# Nanobody replacements against a bacterial anti-sigma factor antagonist

The binder covered a largely helical surface of a bacterial anti-sigma factor antagonist, where nonpolar side chains lay among polar and charged ones. It was a nanobody, facing this surface with its three CDR loops and part of its framework. Every structure and binding effect described here was computed, not measured.

Target sequence: MTISTKISNDGKELTIKVEGRFDFNAHREFRAAYEQAKSNSTKFVVDMAETDYMDSSALGMLLLLREKVGGDNANISIVKCKPEIRQIFDISNFKHMFHIE

Starting nanobody: DVQLVESGGGLVQPGGSLRLSCAASGDISSALWMGWYRQAPGKQRELVATILSSGTTYYADSVKGRFTISRDNAKNTVYLQMNSLRPEDTAVYYCNALYEDDDGDAAEYWGQGTLVTVSS

Predicted structure:
Amino acid sequence: MTISTKISNDGKELTIKVEGRFDFNAHREFRAAYEQAKSNSTKFVVDMAETDYMDSSALGMLLLLREKVGGDNANISIVKCKPEIRQIFDISNFKHMFHIE
Amino acid sequence: DVQLVESGGGLVQPGGSLRLSCAASGDISSALWMGWYRQAPGKQRELVATILSSGTTYYADSVKGRFTISRDNAKNTVYLQMNSLRPEDTAVYYCNALYEDDDGDAAEYWGQGTLVTVSS
Repeated sequence: MTISTKISNDGKELTIKVEGRFDFNAHREFRAAYEQAKSNSTKFVVDMAETDYMDSSALGMLLLLREKVGGDNANISIVKCKPEIRQIFDISNFKHMFHIE
Repeated sequence: DVQLVESGGGLVQPGGSLRLSCAASGDISSALWMGWYRQAPGKQRELVATILSSGTTYYADSVKGRFTISRDNAKNTVYLQMNSLRPEDTAVYYCNALYEDDDGDAAEYWGQGTLVTVSS
């Protein structure tokens, strides 16, 4: 599992890329990625192009991200999901809380 | 180690109600989240409802408006109130909790499951 981040030139968009397994072992690094100090980001992108596995704990980690960055006002996109992973989001009501692309 | 013990499952007619309980040996107020998953025969385990440490709740589309997750910190118990039950709600229901240790690493716990059967 590898987590990397990129902040846009204007500082408004944070991209978190998750490679490999997105499970409870990723919690510490995923939290660190969105808790970067003094960020003024208003848009968050979770890039799952290289995510090969996701389980129930990953859903909880995404919910914690949402709560931290704005709750009902959060602007979070989850992008490039493989089909099996997209199906998990469809059954978990995530399309109402996240932009699934 | 935290132990989670589910109870409250059983046989119920369509349109009926059940309340599931998940008793925890650890302090549930310190969990990052607790939740309920279910697995029907031949299907993947799916998230039903989650309650975060803040009290914020989330529900799957298939159960929203019919199921309510809640917790009682004094009893160290999380509940799932299931109303307007349908045959498609038939599954083994599992309690789940995620705790954070002092190093910031996660520890995930699961109960053994309680069977809910909705049939006339």

Numbering runs sequentially along each chain and follows no antibody scheme. All replacements were in the binder. Each mutant was built on and compared with the reference, the best design up to that point.

## 1. E100D and G104T

The CDR3 pair E100D and G104T impaired predicted binding. Binder Glu100 had hydrogen-bonded to target His27 and formed a salt bridge with Arg31, while binder Gly104 only grazed that area. Aspartate keeps the charge but is a carbon shorter, so it may have fallen short of these partners. The mutant could not be placed reliably on the target, leaving its contacts unknown.

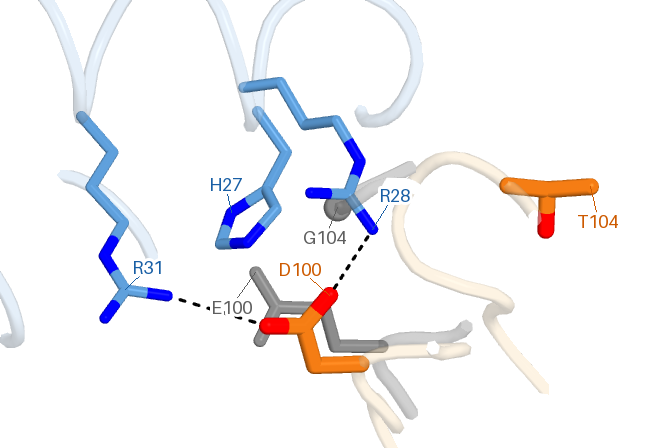
E100D and G104T near target His27, Arg28 and Arg31, with old side chains gray, new ones orange and target residues blue. Dashes in these pictures mark polar contacts in a single prediction; a bond that most other predictions lack is treated as absent in the text.

## 2. E100D and D103N

Carrying E100D and D103N, the modelled complex appeared less stable than the reference, and its arrangement was uncertain. Binder Asp103 had only brushed target Arg28, though neutralizing it could have reduced attraction to that basic region. The shortened side chain at binder position 100 was common to both mutants so far, making it a suspect without isolating it.

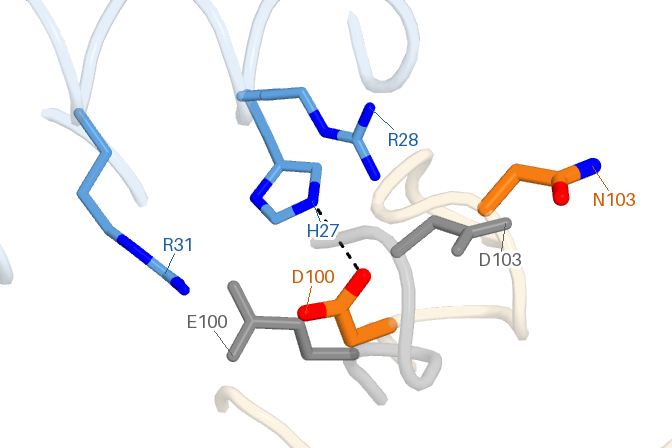
E100D and D103N near target His27, Arg28 and Arg31.

## 3. L52Y and A106Y

My read on L52Y with A106Y was a probable large loss in predicted affinity. In CDR2, Leu52 had rested against target Leu63, Leu64 and Glu67; in CDR3, Ala106 had fitted against target Phe24 and His27. No dependable binding geometry emerged. Either tyrosine may have been too large for a spot already in contact.

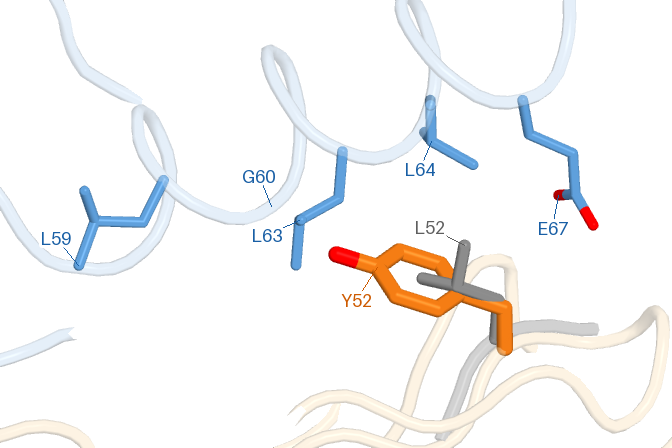
L52Y, with the mutant laid onto the earlier design's pose, near target Leu59, Gly60, Leu63, Leu64 and Glu67.

## 4. L98I and E108D

For predicted binding, L98I with E108D was inconsequential, and the reference stayed. In CDR3, Leu98 had skimmed target Phe24, and isoleucine skimmed target Ser57 instead. Shortening binder Glu108 removed its contact with Phe24 but left a negative charge near target Asp55, so any repulsion presumably persisted. Framework Asp61 also lost its hydrogen bond to target His96, at no evident net cost.

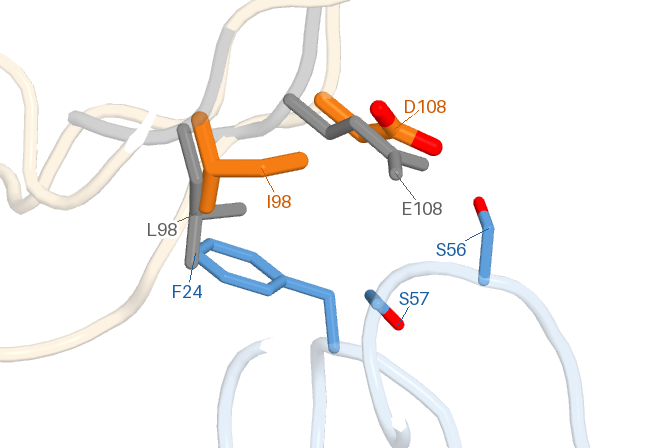
L98I and E108D near target Phe24, Ser56 and Ser57.

## 5. L32F and A106G

With L32F and A106G, the binder was expected to bind much less tightly, and its placement was unresolved. CDR1 Leu32 had lain against target His27 and Leu64, where a rigid ring might not fit. Glycine at binder position 106 removed the methyl group facing target Phe24 and His27 and may have loosened the loop.

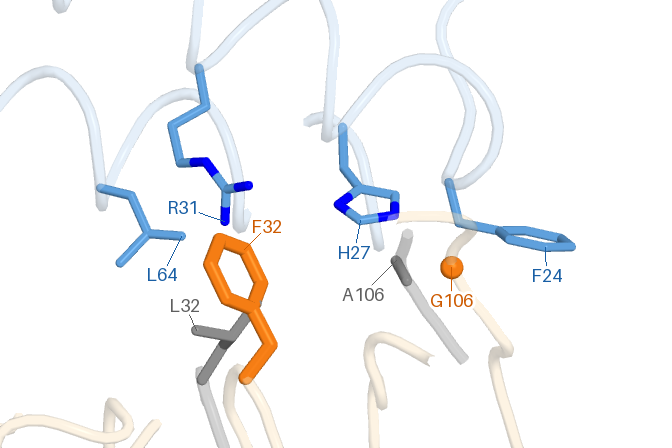
L32F and A106G near target Phe24, His27, Arg31 and Leu64.

## 6. W33F and T56S

The pair W33F and T56S greatly improved predicted binding, and this mutant became the reference. CDR1 Trp33 had covered target Ser57, Gly60, Met61 and Leu64; phenylalanine kept all but Met61. In CDR2, Ser56 preserved the threonine's hydrogen bond to target Glu67, and binder Tyr58 gained one to the same residue. The smaller ring may have let the binder settle better against the helix at Gly60, though the serine could also have contributed.

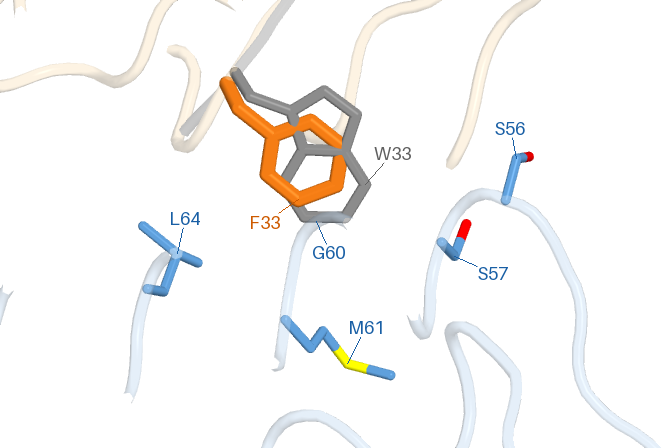
W33F near target Ser56, Ser57, Gly60, Met61 and Leu64.

## 7. F33W and G104D

Carrying F33W and G104D, the modelled complex appeared far less stable than the reference. The restored tryptophan reached target Met61 again, but binder Thr50 lost contact with target Leu63. Binder Asp104 made only glancing contact with target His27, Arg28 and Arg31. The result fitted the idea that tryptophan was too bulky here, although the aspartate may have shared the blame.

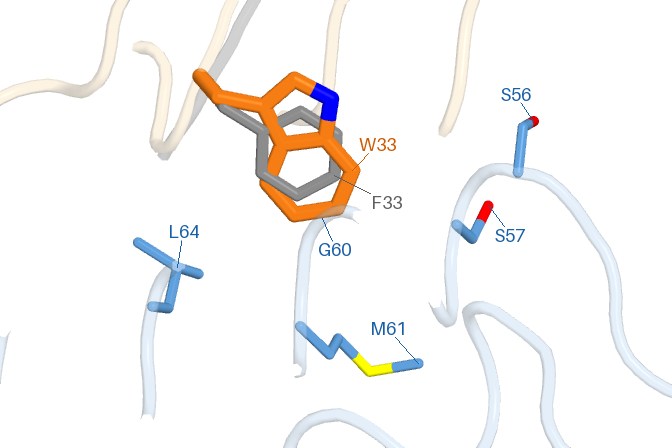
F33W near target Ser56, Ser57, Gly60, Met61 and Leu64.

## 8. E100S and G104A

I read E100S with G104A as a likely steep drop in predicted affinity. The model gave no trustworthy complex. Serine has neither the charge for binder Glu100's salt bridge with target Arg31 nor its length to lie along target His27. Alanine at binder position 104 may also have restricted a loop shape that glycine allowed.

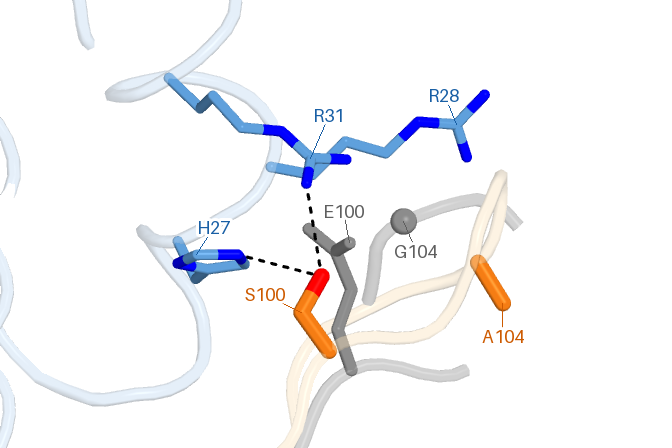
E100S and G104A near target His27, Arg28 and Arg31.

## 9. L52F and G104S

For predicted binding, L52F with G104S was very harmful, and the binder found no convincing position. Like tyrosine earlier, phenylalanine put a flat ring where binder Leu52 had met target Leu63, Leu64 and Glu67, suggesting that hydrophobicity alone was not enough. Binder Gly104, at the fringe of target His27 and Arg28, was also replaced, so the cause remained ambiguous.

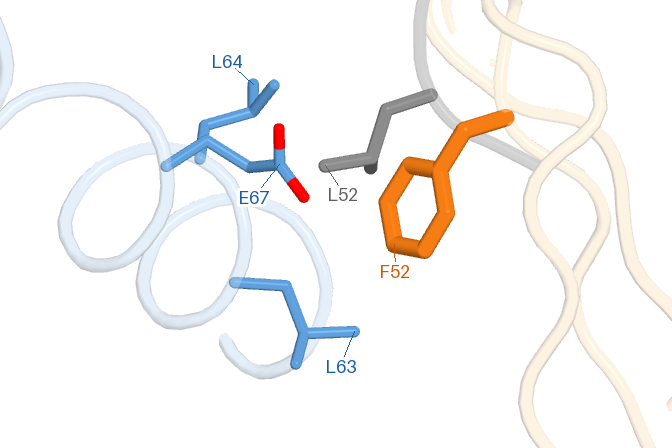
L52F near target Leu63, Leu64 and Glu67.

## 10. F33T and E100Q

With F33T and E100Q, binding was expected to be far weaker, and no reliable structure resulted. Threonine was probably too small to cover target Ser57, Gly60 and Leu64 as binder Phe33 had. Glutamine kept the length of binder Glu100 and could in principle hydrogen-bond to target His27, but could not form the salt bridge with Arg31.

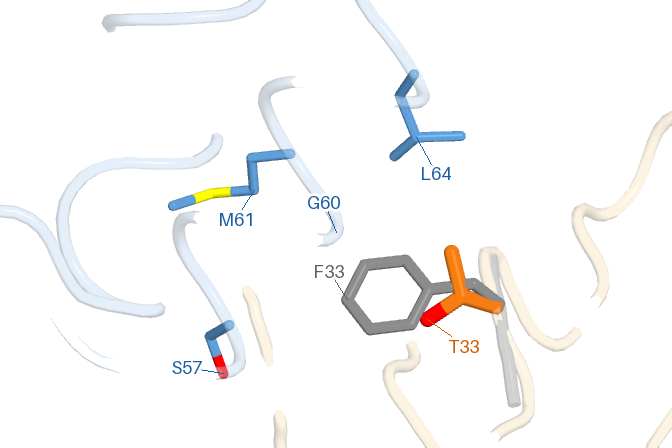
F33T, with the mutant laid onto the earlier design's pose, near target Ser57, Gly60, Met61 and Leu64.

## 11. T50Y and S54V

The CDR2 pair T50Y and S54V severely impaired predicted binding and left the binder's orientation in doubt. Binder Thr50 had sat against target Leu63, perhaps with no room for tyrosine. Valine removed the hydroxyl through which binder Ser54 had bonded to target Glu67, offering that carboxylate only a nonpolar group.

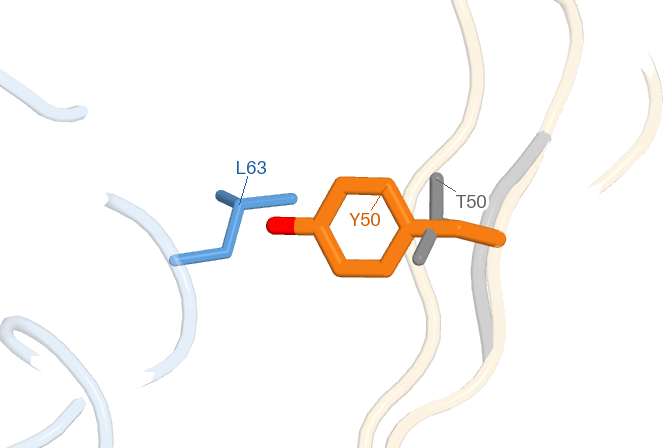
T50Y, with the mutant laid onto the earlier design's pose, near target Leu63.

## 12. F33E and Y58N

Carrying F33E and Y58N, the complex was predicted to be much less stable and could not be modelled with confidence. Glutamate brought a charge to the largely nonpolar patch at target Gly60 and Leu64, where burial would probably be costly. Asparagine removed the binder's CDR2 ring that had leaned on target Leu63 and Met97, along with the hydroxyl that reached Arg66 and Glu67.

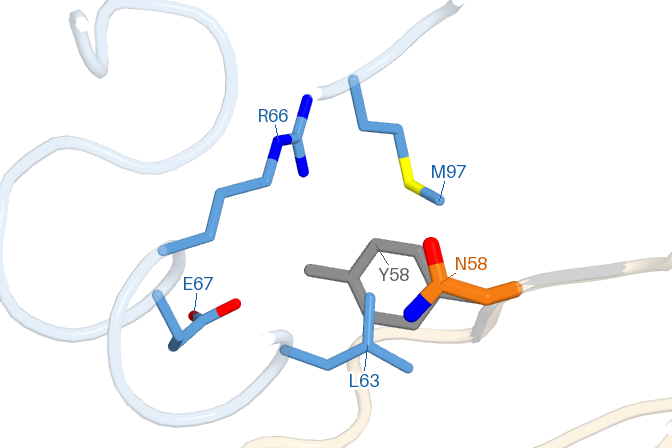
Y58N, with the mutant laid onto the earlier design's pose, near target Leu63, Arg66, Glu67 and Met97.

## 13. Y58Q and Y59H

My reading of Y58Q with Y59H was a probable loss in predicted affinity. Binder Gln58 still touched target Met97, but lost Leu63 and the hydrogen bonds to Arg66 and Glu67. Binder Tyr59 had bonded through its backbone to target Asn93, whereas histidine held no lasting contact. Since both residues have the same backbone, that loss suggested a local shift.

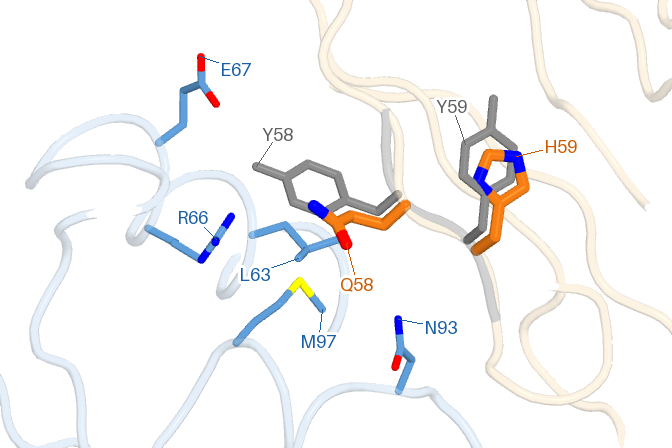
Y58Q and Y59H near target Leu63, Arg66, Glu67, Asn93 and Met97.

## 14. Y58F and A107S

For predicted binding, Y58F with A107S was beneficial, and the pair entered the reference. Binder Phe58 stayed against target Leu63 and Met97 while giving up the hydrogen bonds to Arg66 and Glu67. CDR3 Ser107 grazed target Phe24 as alanine had, and binder Ala106 lost its contact there. The contacts did not explain the gain. Alongside the asparagine and glutamine results, however, they suggested that the ring at position 58 mattered more than its hydroxyl.

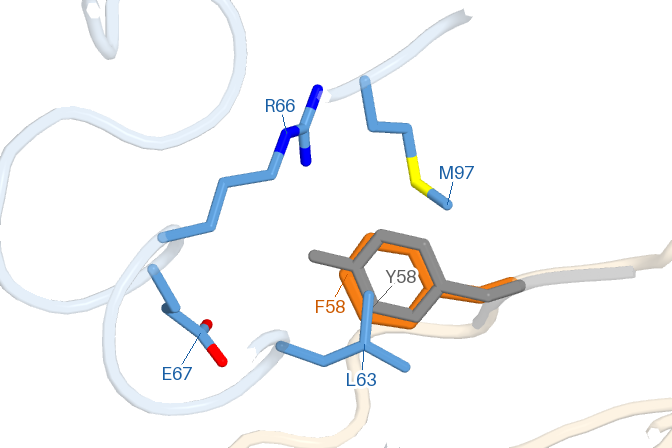
Y58F near target Leu63, Arg66, Glu67 and Met97.

## 15. G104D and S107Y

With G104D and S107Y, the binder was expected to bind less tightly. Binder Asp104 now lay against target Arg28 and formed a salt bridge with Arg31, while binder Tyr107 lost the serine's light touch on target Phe24. The new charge pair did not secure a net gain. Perhaps giving up glycine strained CDR3, or the tyrosine was poorly accommodated.

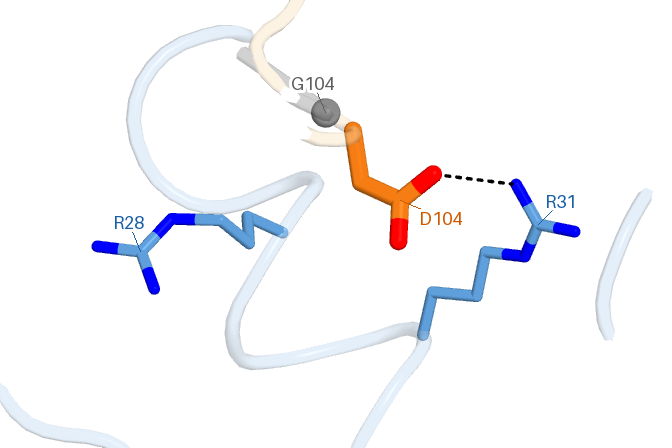
G104D near target Arg28 and Arg31.

## 16. F33Y and S56G

The pair F33Y and S56G weakened predicted binding. Binder Tyr33 kept target Gly60 and Leu64 but lost Ser57, and binder Gly56 had no hydroxyl for target Glu67. Framework Tyr37 lost its hydrogen bond to the backbone of target Ser56. Binder Glu108 moved against target Ser57, bonding to its backbone instead of its side chain. These wider changes suggested that the binder had shifted, through either replacement or both.

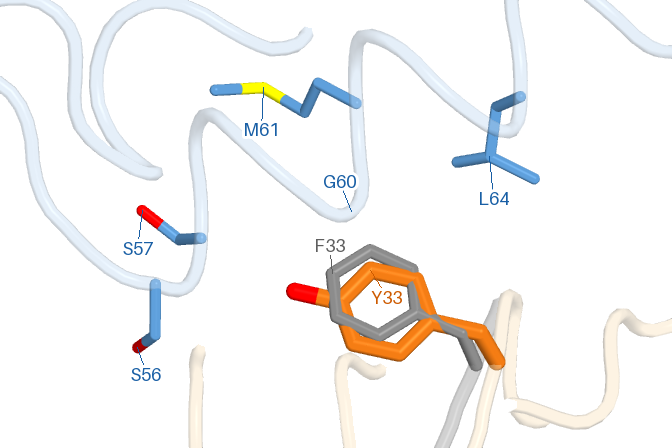
F33Y near target Ser56, Ser57, Gly60, Met61 and Leu64.

## 17. S53K and L98F

Carrying S53K and L98F, the modelled complex appeared more stable, and it became the reference. Binder Leu98 had by now settled against target Phe24; phenylalanine extended that contact to His27, Ser57 and Met61. Binder Ala106 regained target Phe24, while binder Leu32 lost target His27. The ring plausibly filled space that leucine and isoleucine had left open. Neither serine nor lysine at CDR2 position 53 made steady contact, so Phe98 was the likelier contributor, though it was not tested alone.

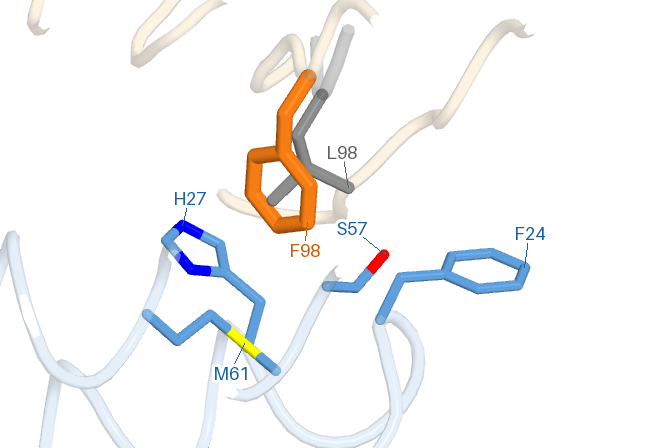
L98F near target Phe24, His27, Ser57 and Met61.

## 18. L52G and D105E

I read L52G with D105E as a probable large loss in predicted affinity, with no clear docking arrangement. Glycine removed the side chain that binder Leu52 had set against target Leu64 and Glu67. In CDR3, Asp105 had formed a salt bridge with target Arg28; glutamate kept the charge but may have misplaced it.

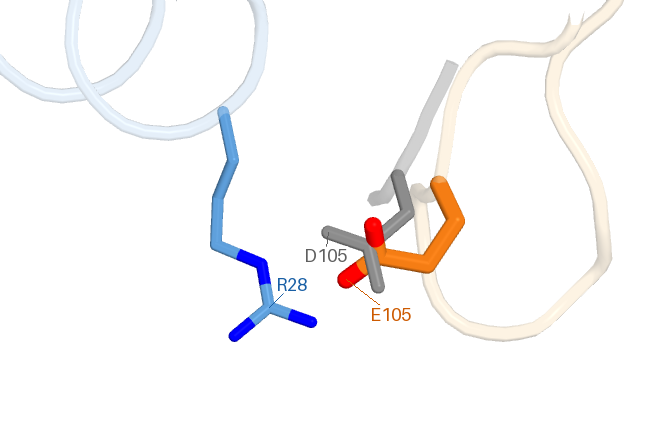
D105E, with the mutant laid onto the earlier design's pose, near target Arg28.

## The best design and what the predictions favored

The best design was mutant 17, carrying W33F, S53K, T56S, Y58F, L98F and A107S. Its predicted binding was far better than the starting nanobody's, and its interface was modelled with confidence.

Final nanobody: DVQLVESGGGLVQPGGSLRLSCAASGDISSALFMGWYRQAPGKQRELVATILKSGSTFYADSVKGRFTISRDNAKNTVYLQMNSLRPEDTAVYYCNAFYEDDDGDASEYWGQGTLVTVSS

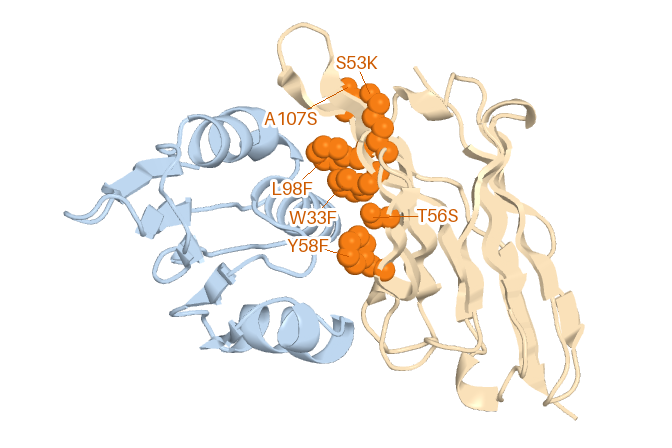
The whole final complex, with the target pale blue, the binder pale orange and side chains that differ from the start as orange spheres.

Because replacements came in pairs, preferences at single positions were inferences. The predictions favored phenylalanine at three binder positions: 33 over target Gly60 and Leu64, 58 against target Leu63 and Met97, and 98 among target Phe24, His27, Ser57 and Met61. Around these they favored modest side chains at the binder's Leu32, Thr50, Leu52 and Ala106.

At the polar edges, they favored small hydroxyl groups at binder positions 54 and 56 for target Glu67, a full-length glutamate at 100 for target His27 and Arg31, and aspartate at 105 for target Arg28. Framework Tyr37 and Trp110 met target Ser56, and framework Asp61 bonded to target His96.

The predictions argued against tryptophan, tyrosine or non-aromatic polar residues at binder position 33, amides at 58, and added rings at 32, 50, 52 or 106. They also disfavored reducing 52, 56 or 106 to glycine, shortening or neutralizing Glu100, and replacing Gly104, even when that brought a new salt bridge.